# Refining an antibody against a CsbD-like protein

An arginine flanked by two tyrosines marks the site studied here, in a loop of a CsbD-like domain-containing protein from Chloroflexota. A helix follows, carrying both hydrophobic and charged side chains. The binder is an antibody Fv, made of heavy-chain and light-chain variable domains. All structures and changes in binding come from computation, and none has been measured.

Target sequence: MDPTKDILQGKWPELKGQVQQKWGKLTDEDIARLSGKAEEFANLLQQRYRYGRVEADMEIRNWLRHPGKERAKA

Starting antibody: VH: QVQLVQSGAEVKKPGASVKVSCKVSGYTFDGYFIHWVRQAPGKGLEWMGGFFLGFDKAIYAQKFQGRVTMTEDTSTDTAYMELSSLRSEDTAVYYCATRVLGPEGGPTLVPWGQGTLVTVSS VL: QSVVTQPPSVSAAPGQKVTISCSGSSSNIGRGYVSWYQQLPGTAPKLLIYDDNKRPSGIPDRFSGSKSGTSATLGITGLQTGDEADYYCGTLDRTYDGFVFGGGTKLTVL

This is the structural model for those sequences.
């Protein structure tokens, strides 16, 4: 069982606003189409950010563990 | 800033195993993906795989599948790469590197550890 | 034999410009972001370019990156003897969800 998927679905209205701050390439339309399902979100990240599938899944899981935290600079 | 400090050089015989460590320090929250990359003398960089710290999840390059194991010790923020059934052609410098996503979202390898020389000889 | 290829070597005089190519396929360069790494003799690789064409802080603007189709290019202008190094491109390969490096290019500044 992956409790991070339950968190995403359960808290989607609250988390939705943070998504665009972290992933600025996602448009308002992109985000409006998301229902809080991790698979949909991973597919969108693959499309807009050219992630691999495992990479997209792990980025979402990591974000849900540490929402709002900034990544190390390039 | 994040730093990666690797274990020291090793000399091994063919058929043995080696386990290289990579301690992550200077930045305390996780989210790291640790790449393992090796470079034989005079040769290019070869990606071996990587490990998601905190998730116990590895991705192995197909060439190394079956011989490589990547693990972590979360209590010490240390990643490990173990390569078994060593041959002379496994003589290389082994690097760890973190993955950072750029503003466009592409993966990068920065920073890099200092490298660990593994020499396989009889 | 990398699935992403680079010329084995290039050379140019100090002050001149050189380009280094990185050729792949639709499963890697064609769909992924390209990064470039400089490796000075005896040192670990260093990130030079990310996201096809972005420079991290501290990298001078005489280093540039570009991509077209399944090929990427690193450009270096105003060559200095300190630019002698090996240069690698890298990208995600979508078929295997894994990272791949180009074969590397040795730059000699003559």
């Amino acid at each position: 069982m992956d409790p991070t998927k339950d968190i995403l679905q359960g808290k989607w209205p609250e988390l939705k606003g943070q998504v665009q701050q972290k992933w600025g390439k996602l448009t308002d339309e992109d985000i409006a189409r998301l229902s809080g399902k991790a698979e949909e979100f991973a597919n969108l990240l693959q499309q807009r950010y050219r992630y691999g599938r495992v990479e997209a899944d792990m980025e979402i899981r990591n974000w849900l563990r540490h929402p709002g935290k900034e990544r190390a600079k390039a | 800033q994040v730093q990666l400090v690797q274990s020291g050089a090793e000399v091994k015989k063919p058929g043995a195993s080696v386990k290289v460590s990579c301690k992550v320090s200077g930045y305390t929250f996780d989210g790291y993906f640790i790449h393992w990359v090796r470079q034989a003398p005079g040769k290019g960089l070869e990606w071996m795989g990587g490990f998601f710290l905190g998730f116990d999840k590895a991705i192995y390059a197909q060439k190394f599948q079956g011989r490589v194991t990547m693990t972590e010790d979360t209590s010490t923020d240390t990643a490990y790469m173990e390569l078994s059934s060593l041959r002379s052609e496994d003589t290389a410098v082994y690097y760890c590197a973190t993955r950072v996503l750029g503003p466009e979202g592409g993966p990068t390898l920065v920073p890099w550890g200092q490298g660990t020389l593994v020499t396989v000889s009889s | 034999q990398s699935v992403v290829t680079q010329p084995p070597s290039v050379s140019a005089a100090p002050g001149q410009k050189v380009t280094i190519s990185c050729s792949g396929s639709s499963s890697n360069i064609g769909r992924g972001y390209v990064s470039w790494y400089q490796q000075l003799p005896g040192t670990a690789p260093k990130l030079l370019i990310y996201d096809d064409n972005k420079r991290p802080s501290g990298i001078p603007d005489r280093f540039s990156g570009s991509k077209s189709g399944t090929s990427a290019t690193l450009g270096i202008t105003g060559l200095q003897t300190g630019d002698e190094a090996d240069y690698y491109c890298g990208t995600l390969d979508r078929t295997y969800d894994g990272f791949v490096f180009g074969g590397g290019t040795k730059l000699t500044v003559l």

Numbering runs sequentially along each chain and follows no antibody scheme. At the start, the light chain meets the target loop around Arg50 and Tyr51, while the heavy chain lies along the helix from Val54 to Arg65. Each mutant is built on, and compared with, the best design so far.

## 1. Heavy-chain Glu104, light-chain Arg31 and Arg94

The first mutant changes heavy-chain glutamate 104 to tyrosine, light-chain arginine 31 to glutamate and light-chain arginine 94 to leucine. Glu104 has no lasting contact, Arg31 grazes target Arg50, and Arg94 lies against Arg50 and hydrogen-bonds to the target backbone there and at Tyr51.

Predicted binding is about the same, so the starting design stays. Tyr104 and Leu94 only brush the target loop, while the Glu31 backbone bonds to Arg50. Gains and losses may cancel.

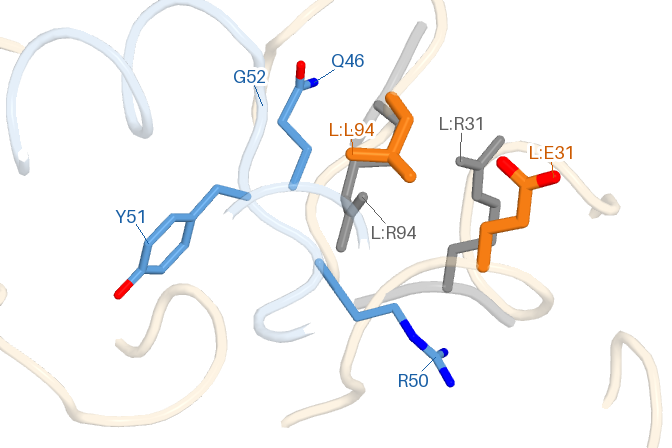
Light-chain arginine 94 to leucine and arginine 31 to glutamate near target Arg50 and Tyr51, with old side chains gray, new ones orange and target residues blue. Throughout, dashed lines are the polar contacts of just the one model drawn; a bond that most other predictions lack is treated as absent in the text.

## 2. Heavy-chain Pro103

Heavy-chain proline 103 to alanine alters a CDR-H3 residue that only skims target Tyr49.

The mutant is predicted to bind far better and becomes the best design so far. Alanine also just skims Tyr49, but contacts change elsewhere. The heavy-chain Gly31 backbone bonds to target Asn62, heavy-chain Pro107 meets Tyr51, and light-chain Tyr33 reaches Lys25, although salt bridges from heavy-chain Asp30 and Arg99 disappear. Proline's ring restricts the backbone, so removing it probably lets the loop settle more favorably.

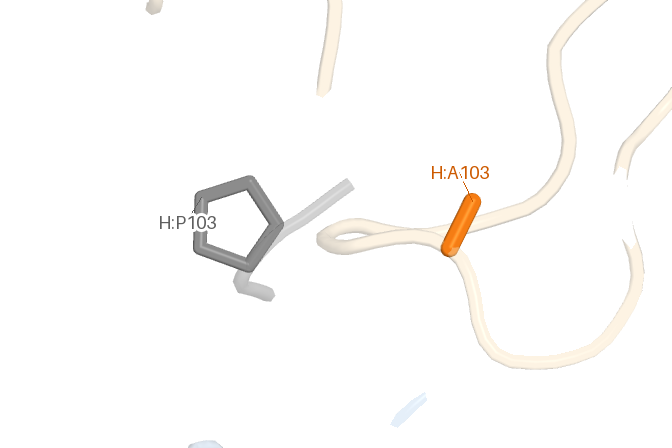
Heavy-chain proline 103 to alanine, with the old binder overlaid on the new pose.

## 3. Heavy-chain Gly102, light-chain Gly32 and Tyr33

Heavy-chain glycine 102 to threonine accompanies light-chain glycine 32 to phenylalanine and tyrosine 33 to phenylalanine. The Gly102 backbone bonds to target Glu59, and Gly32 grazes Arg50. Tyr33 rests against target Lys25, Tyr49 and Arg50 and hydrogen-bonds to the Arg48 backbone.

This combination is predicted to bind far worse and is dropped. The antibody repositions, Thr102 loses touch, and Phe33 keeps only Arg50, while Phe32 meets Tyr51 and Gly52. The lost hydrogen bonds may matter, but no substitution can be singled out.

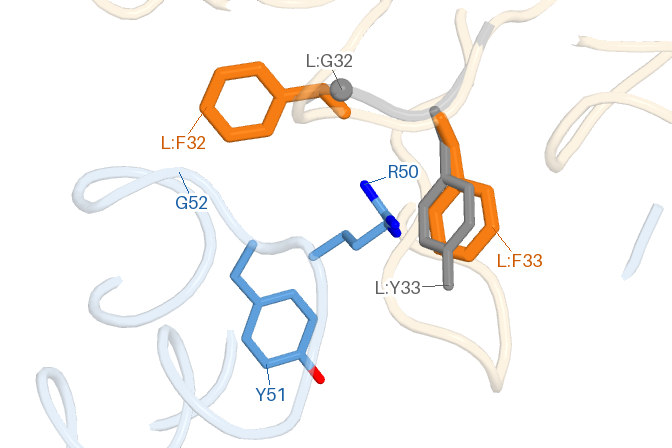
Light-chain tyrosine 33 and glycine 32, each to phenylalanine, near target Arg50, Tyr51 and Gly52, with the old binder overlaid on the new pose.

## 4. Heavy-chain Val100

Heavy-chain valine 100 to arginine replaces a residue with no persistent target contact in the best design so far.

Far worse binding is predicted, and valine stays. Arg100 touches target Ala72 and heavy-chain Arg99 regains its salt bridges, yet the contacts with Asn62, Tyr51 and Lys25 that arrived with Ala103 vanish. Valine may help shape the loop, a role poorly suited to a long, charged side chain.

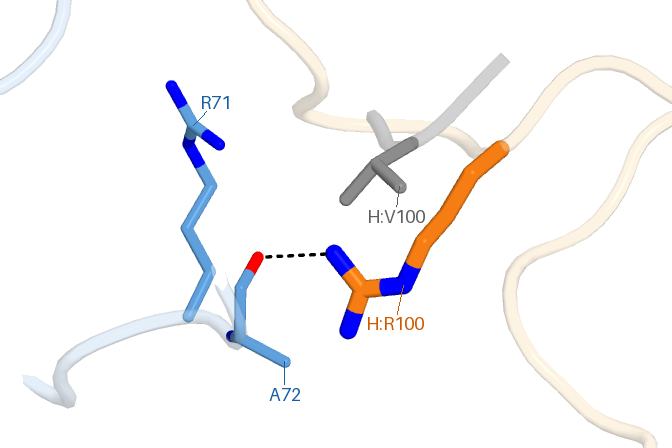
Heavy-chain valine 100 to arginine beside target Arg71 and Ala72.

## 5. Heavy-chain Thr28 and Phe52

This mutant pairs heavy-chain threonine 28 to aspartate with phenylalanine 52 to leucine. Thr28 grazes target Arg71, while Phe52 covers Val54, Glu55 and Met58 on the target helix.

The pair is predicted to bind far worse and is set aside. The complex cannot be modelled reliably, so no new contacts can be described. Losing the aromatic ring could contribute, as could the added charge.

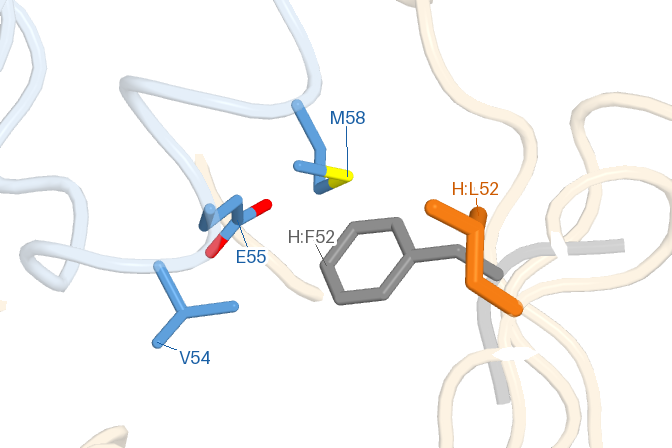
Heavy-chain phenylalanine 52 to leucine with target Val54, Glu55 and Met58.

## 6. Heavy-chain Gly102

Heavy-chain glycine 102 to arginine is the only substitution here. The glycine backbone hydrogen-bonds to target Glu59.

The mutant is predicted to bind far worse, so glycine remains. Although arginine could in principle pair with glutamate, Arg102 holds no contact, and the antibody sits differently. Glycine probably permits a close approach or a backbone bend that side chains obstruct, which would fit the threonine mutant too.

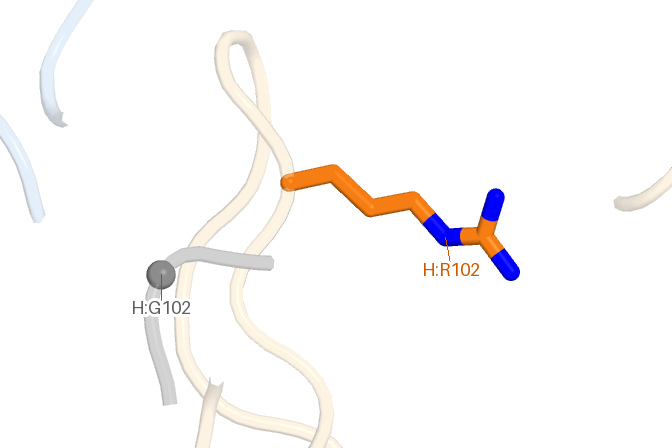
Heavy-chain glycine 102 to arginine, with the old binder overlaid on the new pose.

## 7. Heavy-chain Gly105 and light-chain Arg31

Heavy-chain glycine 105 to serine comes with light-chain arginine 31 to alanine. Gly105 brushes target Lys25 and Tyr49, and Arg31 brushes Arg50.

Together they are predicted to bind better, and both carry forward. The new residues still touch only lightly, but heavy-chain Arg99 recovers its salt bridges to target Glu55 and Glu59, and heavy-chain Asp30 pairs with Lys69. Serine may steady the loop, and alanine may ease repulsion near Arg50. Their contributions cannot be separated.

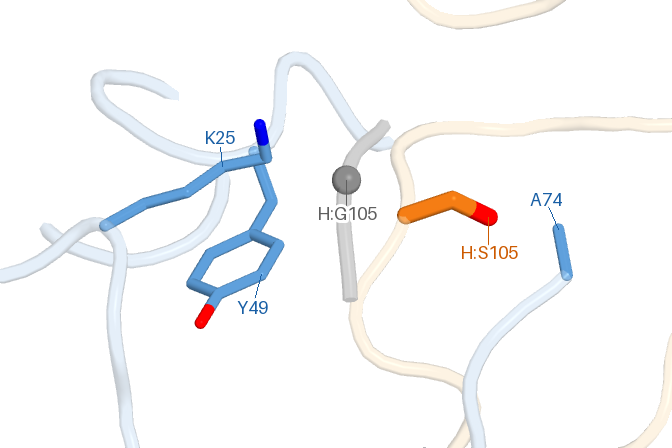
Heavy-chain glycine 105 to serine near target Lys25, Tyr49 and Ala74.

## 8. Heavy-chain Phe55 and Ala103

The substitutions are heavy-chain phenylalanine 55 to tyrosine and alanine 103 to proline. Phe55 lies across target Met58, Arg61, Asn62 and Arg65, and the Ala103 backbone now bonds to Arg71.

Predicted binding is worse, and neither is kept. Tyr55 preserves the ring's contacts and adds a hydrogen bond to Asn62. Pro103 turns toward target Lys22, Trp23 and Trp63, while the backbone bonds to Arg71 and from heavy-chain Gly102 to Ala72 break. Given the second mutant, proline is the likelier cause.

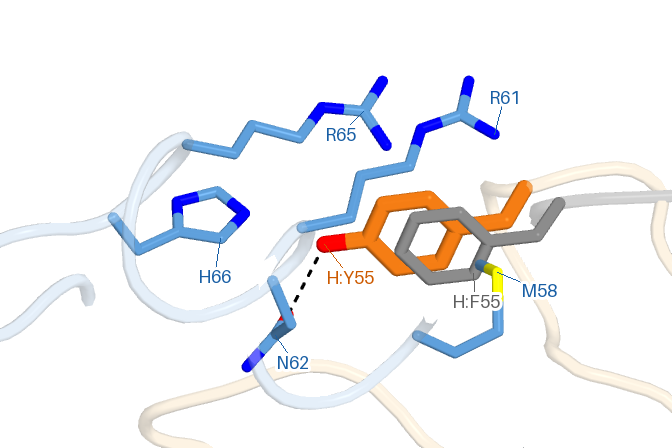
Heavy-chain phenylalanine 55 to tyrosine among target Met58, Arg61, Asn62, Arg65 and His66.

## 9. Heavy-chain Phe33, light-chain Asp52 and Lys54

Heavy-chain phenylalanine 33 to leucine joins light-chain aspartate 52 to serine and lysine 54 to aspartate. Phe33 has no consistent contact, Asp52 grazes target Arg50, and Lys54 sits near the like charge of target Lys25.

The prediction shows little change, so the mutant is not adopted. Leu33 skims target Glu55, and neither Ser52 nor Asp54 engages. Reversing the charge creates no salt bridge, perhaps because this position is too peripheral.

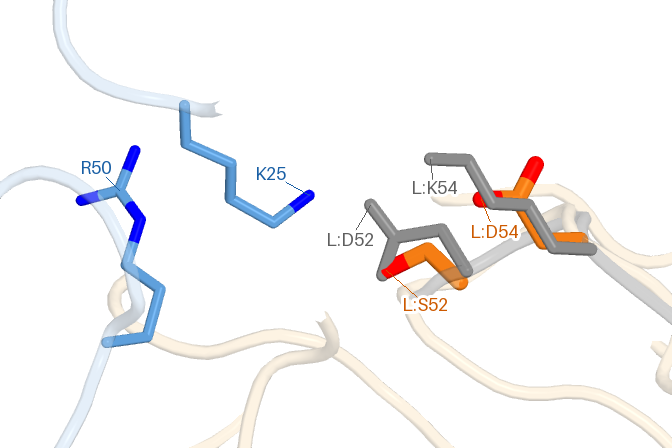
Light-chain lysine 54 to aspartate and aspartate 52 to serine near target Lys25 and Arg50.

## 10. Heavy-chain Gly102 and light-chain Tyr33

Heavy-chain glycine 102 to glutamate is combined with light-chain tyrosine 33 to proline. Gly102 bonds through its backbone to target Glu59 and Ala72, while Tyr33 contacts Lys25, Arg48, Tyr49 and Arg50.

This mutant is predicted to bind far worse and is discarded. The binding orientation changes, Glu102 loses contact, and Pro33 retains only Arg50. Light-chain Asp51 and Asp52 form salt bridges to Arg50, but these apparently cannot make up for the lost backbone bonds and aromatic surface.

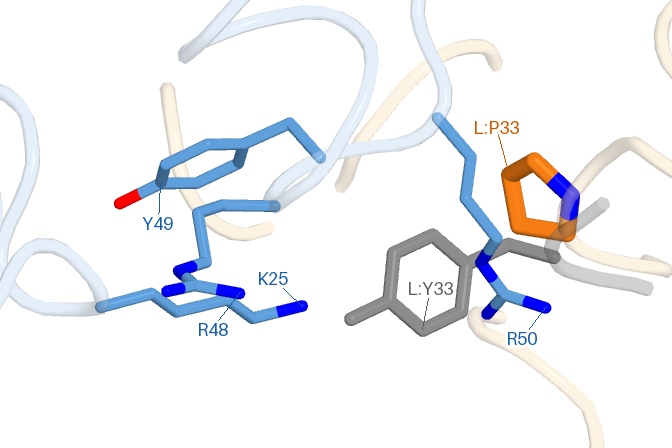
Light-chain tyrosine 33 to proline beside target Lys25, Arg48, Tyr49 and Arg50.

## 11. Heavy-chain Gly31

Heavy-chain glycine 31 to histidine alters a residue whose backbone bonds to target Asn62.

Binding is predicted to be essentially unchanged, and glycine stays. His31 makes no lasting contact, but the heavy-chain Phe29 backbone takes over the bond to Asn62. CDR-H1 seems able to rearrange and compensate.

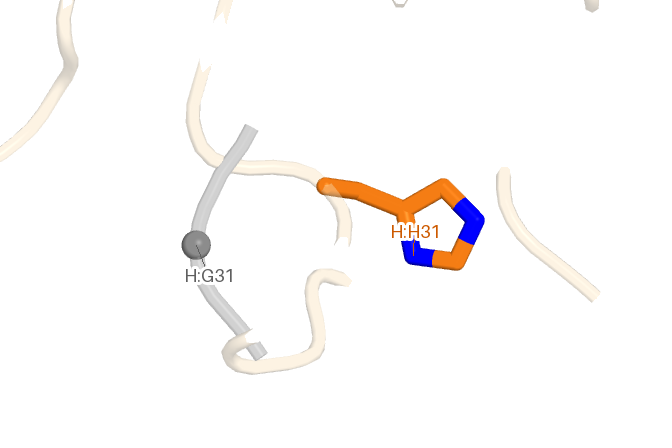
Heavy-chain glycine 31 to histidine, with the old binder overlaid on the new pose.

## 12. Heavy-chain Phe52

Heavy-chain phenylalanine 52 to leucine now appears alone. The ring spans target Val54, Glu55 and Met58.

Leucine is predicted to bind worse and is not retained. It reaches only Met58, and heavy-chain Asp30 loses its bonds to target Asn62 and Lys69 while pairing with Arg65. Hydrophobicity alone seems insufficient: a broad, flat ring probably covers this part of the helix more fully.

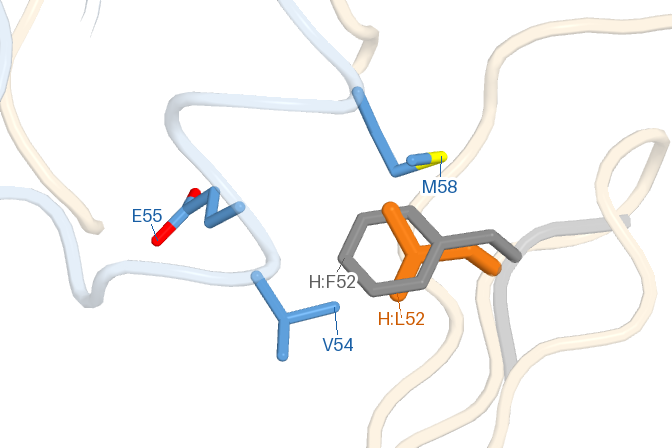
Heavy-chain phenylalanine 52 to leucine against target Val54, Glu55 and Met58.

## 13. Heavy-chain Phe29, Asp56 and Ala103

This heavy-chain mutant changes phenylalanine 29 to tyrosine, aspartate 56 to glycine and alanine 103 to methionine. Phe29 leans on target Lys69, Asp56 has no regular contact, and the Ala103 backbone bonds to Arg71.

The mutant is predicted to bind better, and all three substitutions enter the best design so far. Tyr29 adds contact with target His66 and a backbone bond to Arg65. Met103 keeps the Arg71 bond and reaches Ala74, while Gly56 stays clear. Wider coverage of the target's C-terminal stretch may explain the gain, though no substitution is isolated.

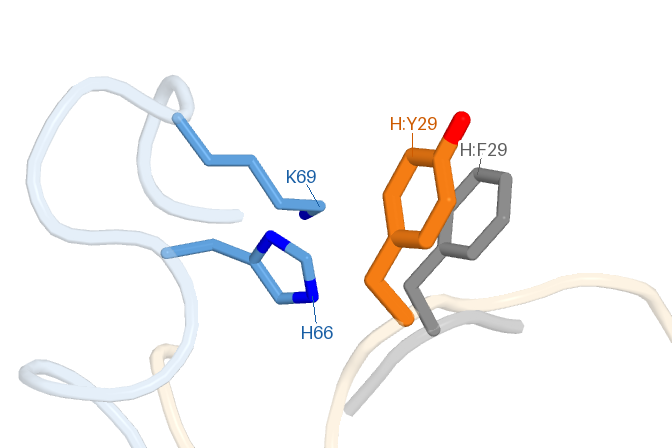
Heavy-chain phenylalanine 29 to tyrosine beside target His66 and Lys69.

## 14. Heavy-chain Tyr29 and Gly31

Heavy-chain tyrosine 29 to proline is paired with glycine 31 to serine. Tyr29 contacts target Arg65, His66 and Lys69, and the Gly31 backbone bonds to Asn62.

No clear difference in binding is predicted, so the design stands. Pro29 touches only Lys69, but Ser31 keeps the Asn62 bond and adds one to Arg65, possibly offsetting the loss.

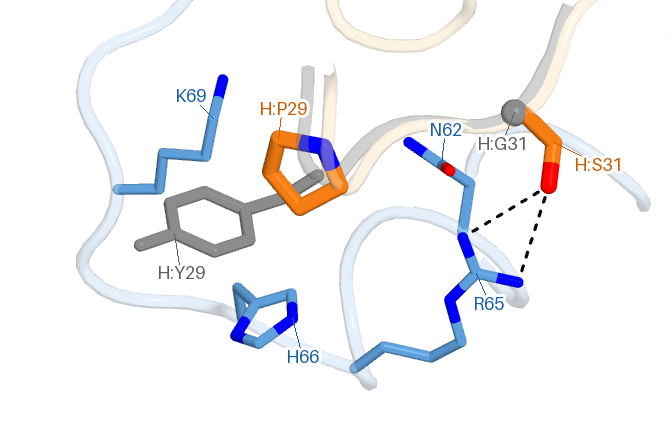
Heavy-chain tyrosine 29 to proline and glycine 31 to serine near target Asn62, Arg65, His66 and Lys69.

## 15. Light-chain Gly32 and Tyr33

Light-chain glycine 32 to asparagine accompanies tyrosine 33 to glutamate. The Gly32 backbone bonds to target Arg50, and Tyr33 nestles against Lys25, Tyr49 and Arg50 while bonding to the Arg48 backbone.

The pair is predicted to bind far worse and is dropped. No trustworthy model of the complex emerges. Glutamate complements the nearby positive charges but may be unable to replace tyrosine's ring, and asparagine could also disturb the loop.

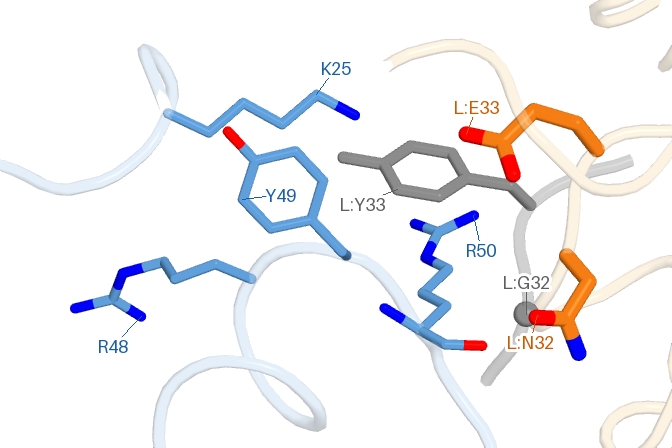
Light-chain tyrosine 33 to glutamate and glycine 32 to asparagine with target Lys25, Arg48, Tyr49 and Arg50.

## 16. Heavy-chain Leu101

Heavy-chain leucine 101 to histidine replaces a side chain seated against target Met58, Glu59 and Asn62.

Worse binding is predicted, so leucine stays. His101 holds none of these contacts, and the heavy-chain Gly31 bond to Asn62 also goes. Leucine's shape and nonpolar surface probably suit this spot better than a polar ring.

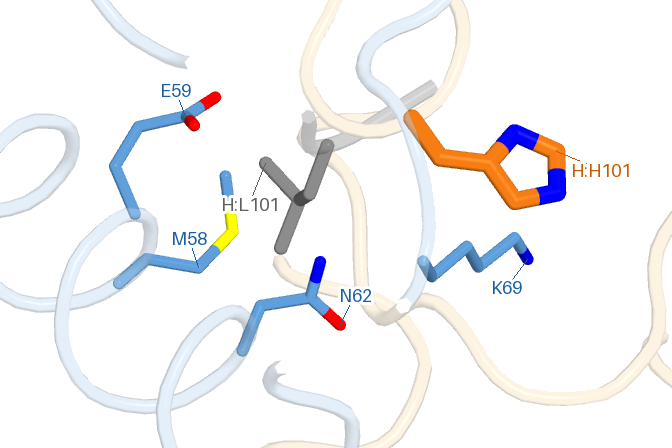
Heavy-chain leucine 101 to histidine near target Met58, Glu59, Asn62 and Lys69.

## 17. Heavy-chain Leu101, light-chain Gly32 and Arg94

Heavy-chain leucine 101 to isoleucine joins light-chain glycine 32 to asparagine and arginine 94 to asparagine. Leu101 rests on target Met58, Glu59 and Asn62, and the Gly32 backbone bonds to Arg50. Arg94 lies against Arg50 and bonds to the target backbone at Gln46 and Tyr51.

The mutant is predicted to bind far worse and is not kept. Its placement is too uncertain to reveal contacts. Both mutants with Asn32 behave this way, which casts suspicion on that substitution without isolating it.

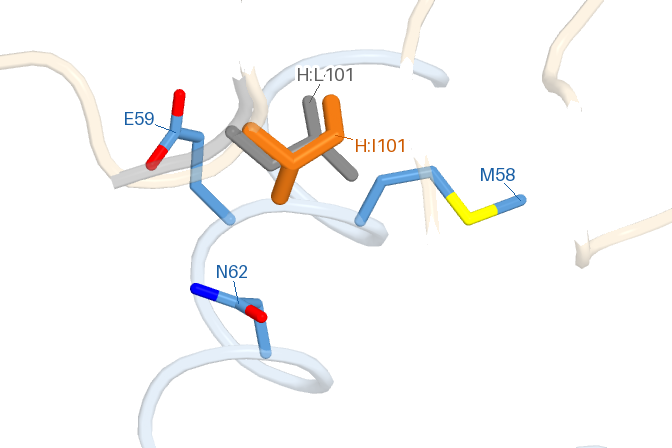
Heavy-chain leucine 101 to isoleucine with target Met58, Glu59 and Asn62.

## The final design

Mutant 13 is the best overall. It is predicted to bind far better than the starting antibody, with a confidently modelled interface. It carries heavy-chain Tyr29, Gly56, Met103 and Ser105, and light-chain Ala31.

Final antibody: VH: QVQLVQSGAEVKKPGASVKVSCKVSGYTYDGYFIHWVRQAPGKGLEWMGGFFLGFGKAIYAQKFQGRVTMTEDTSTDTAYMELSSLRSEDTAVYYCATRVLGMESGPTLVPWGQGTLVTVSS VL: QSVVTQPPSVSAAPGQKVTISCSGSSSNIGAGYVSWYQQLPGTAPKLLIYDDNKRPSGIPDRFSGSKSGTSATLGITGLQTGDEADYYCGTLDRTYDGFVFGGGTKLTVL

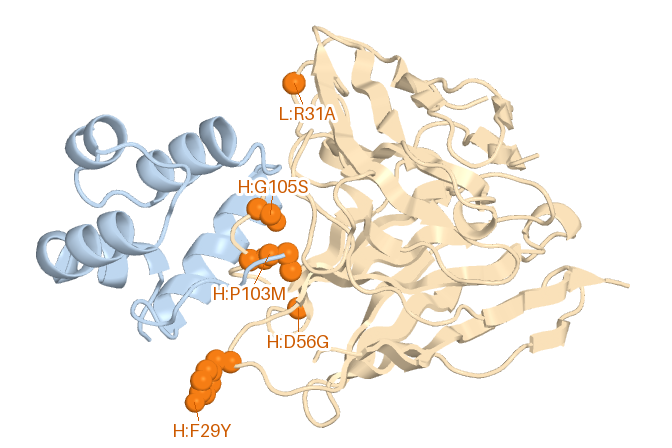
The final complex, with the target pale blue, the binder pale orange and side chains that differ from the start as orange spheres.

## What this target wants from a binder

On the target helix, the predictions favor well-fitted hydrophobic side chains: phenylalanine at heavy-chain 52 over Val54 and Met58, and leucine at heavy-chain 101 against Met58, Glu59 and Asn62. Heavy-chain Phe55 extends this cover to Arg65, and heavy-chain Arg99 pairs with Glu55 and Glu59.

In CDR-H3, they favor valine over arginine at 100, glycine at 102, and alanine or methionine at 103. These choices appear to let the backbone reach target Glu59, Arg71 and Ala72. At the target's Arg50 loop, they favor keeping light-chain Gly32 and Tyr33, although neither is ever changed alone. Heavy-chain positions 29 and 31 look more tolerant.

The predictions argue against proline at heavy-chain 103, a side chain at heavy-chain 102, and trading close-fitting residues for charges. Several mutants gain salt bridges and are still predicted to bind worse, so shape and backbone hydrogen bonding appear to come first.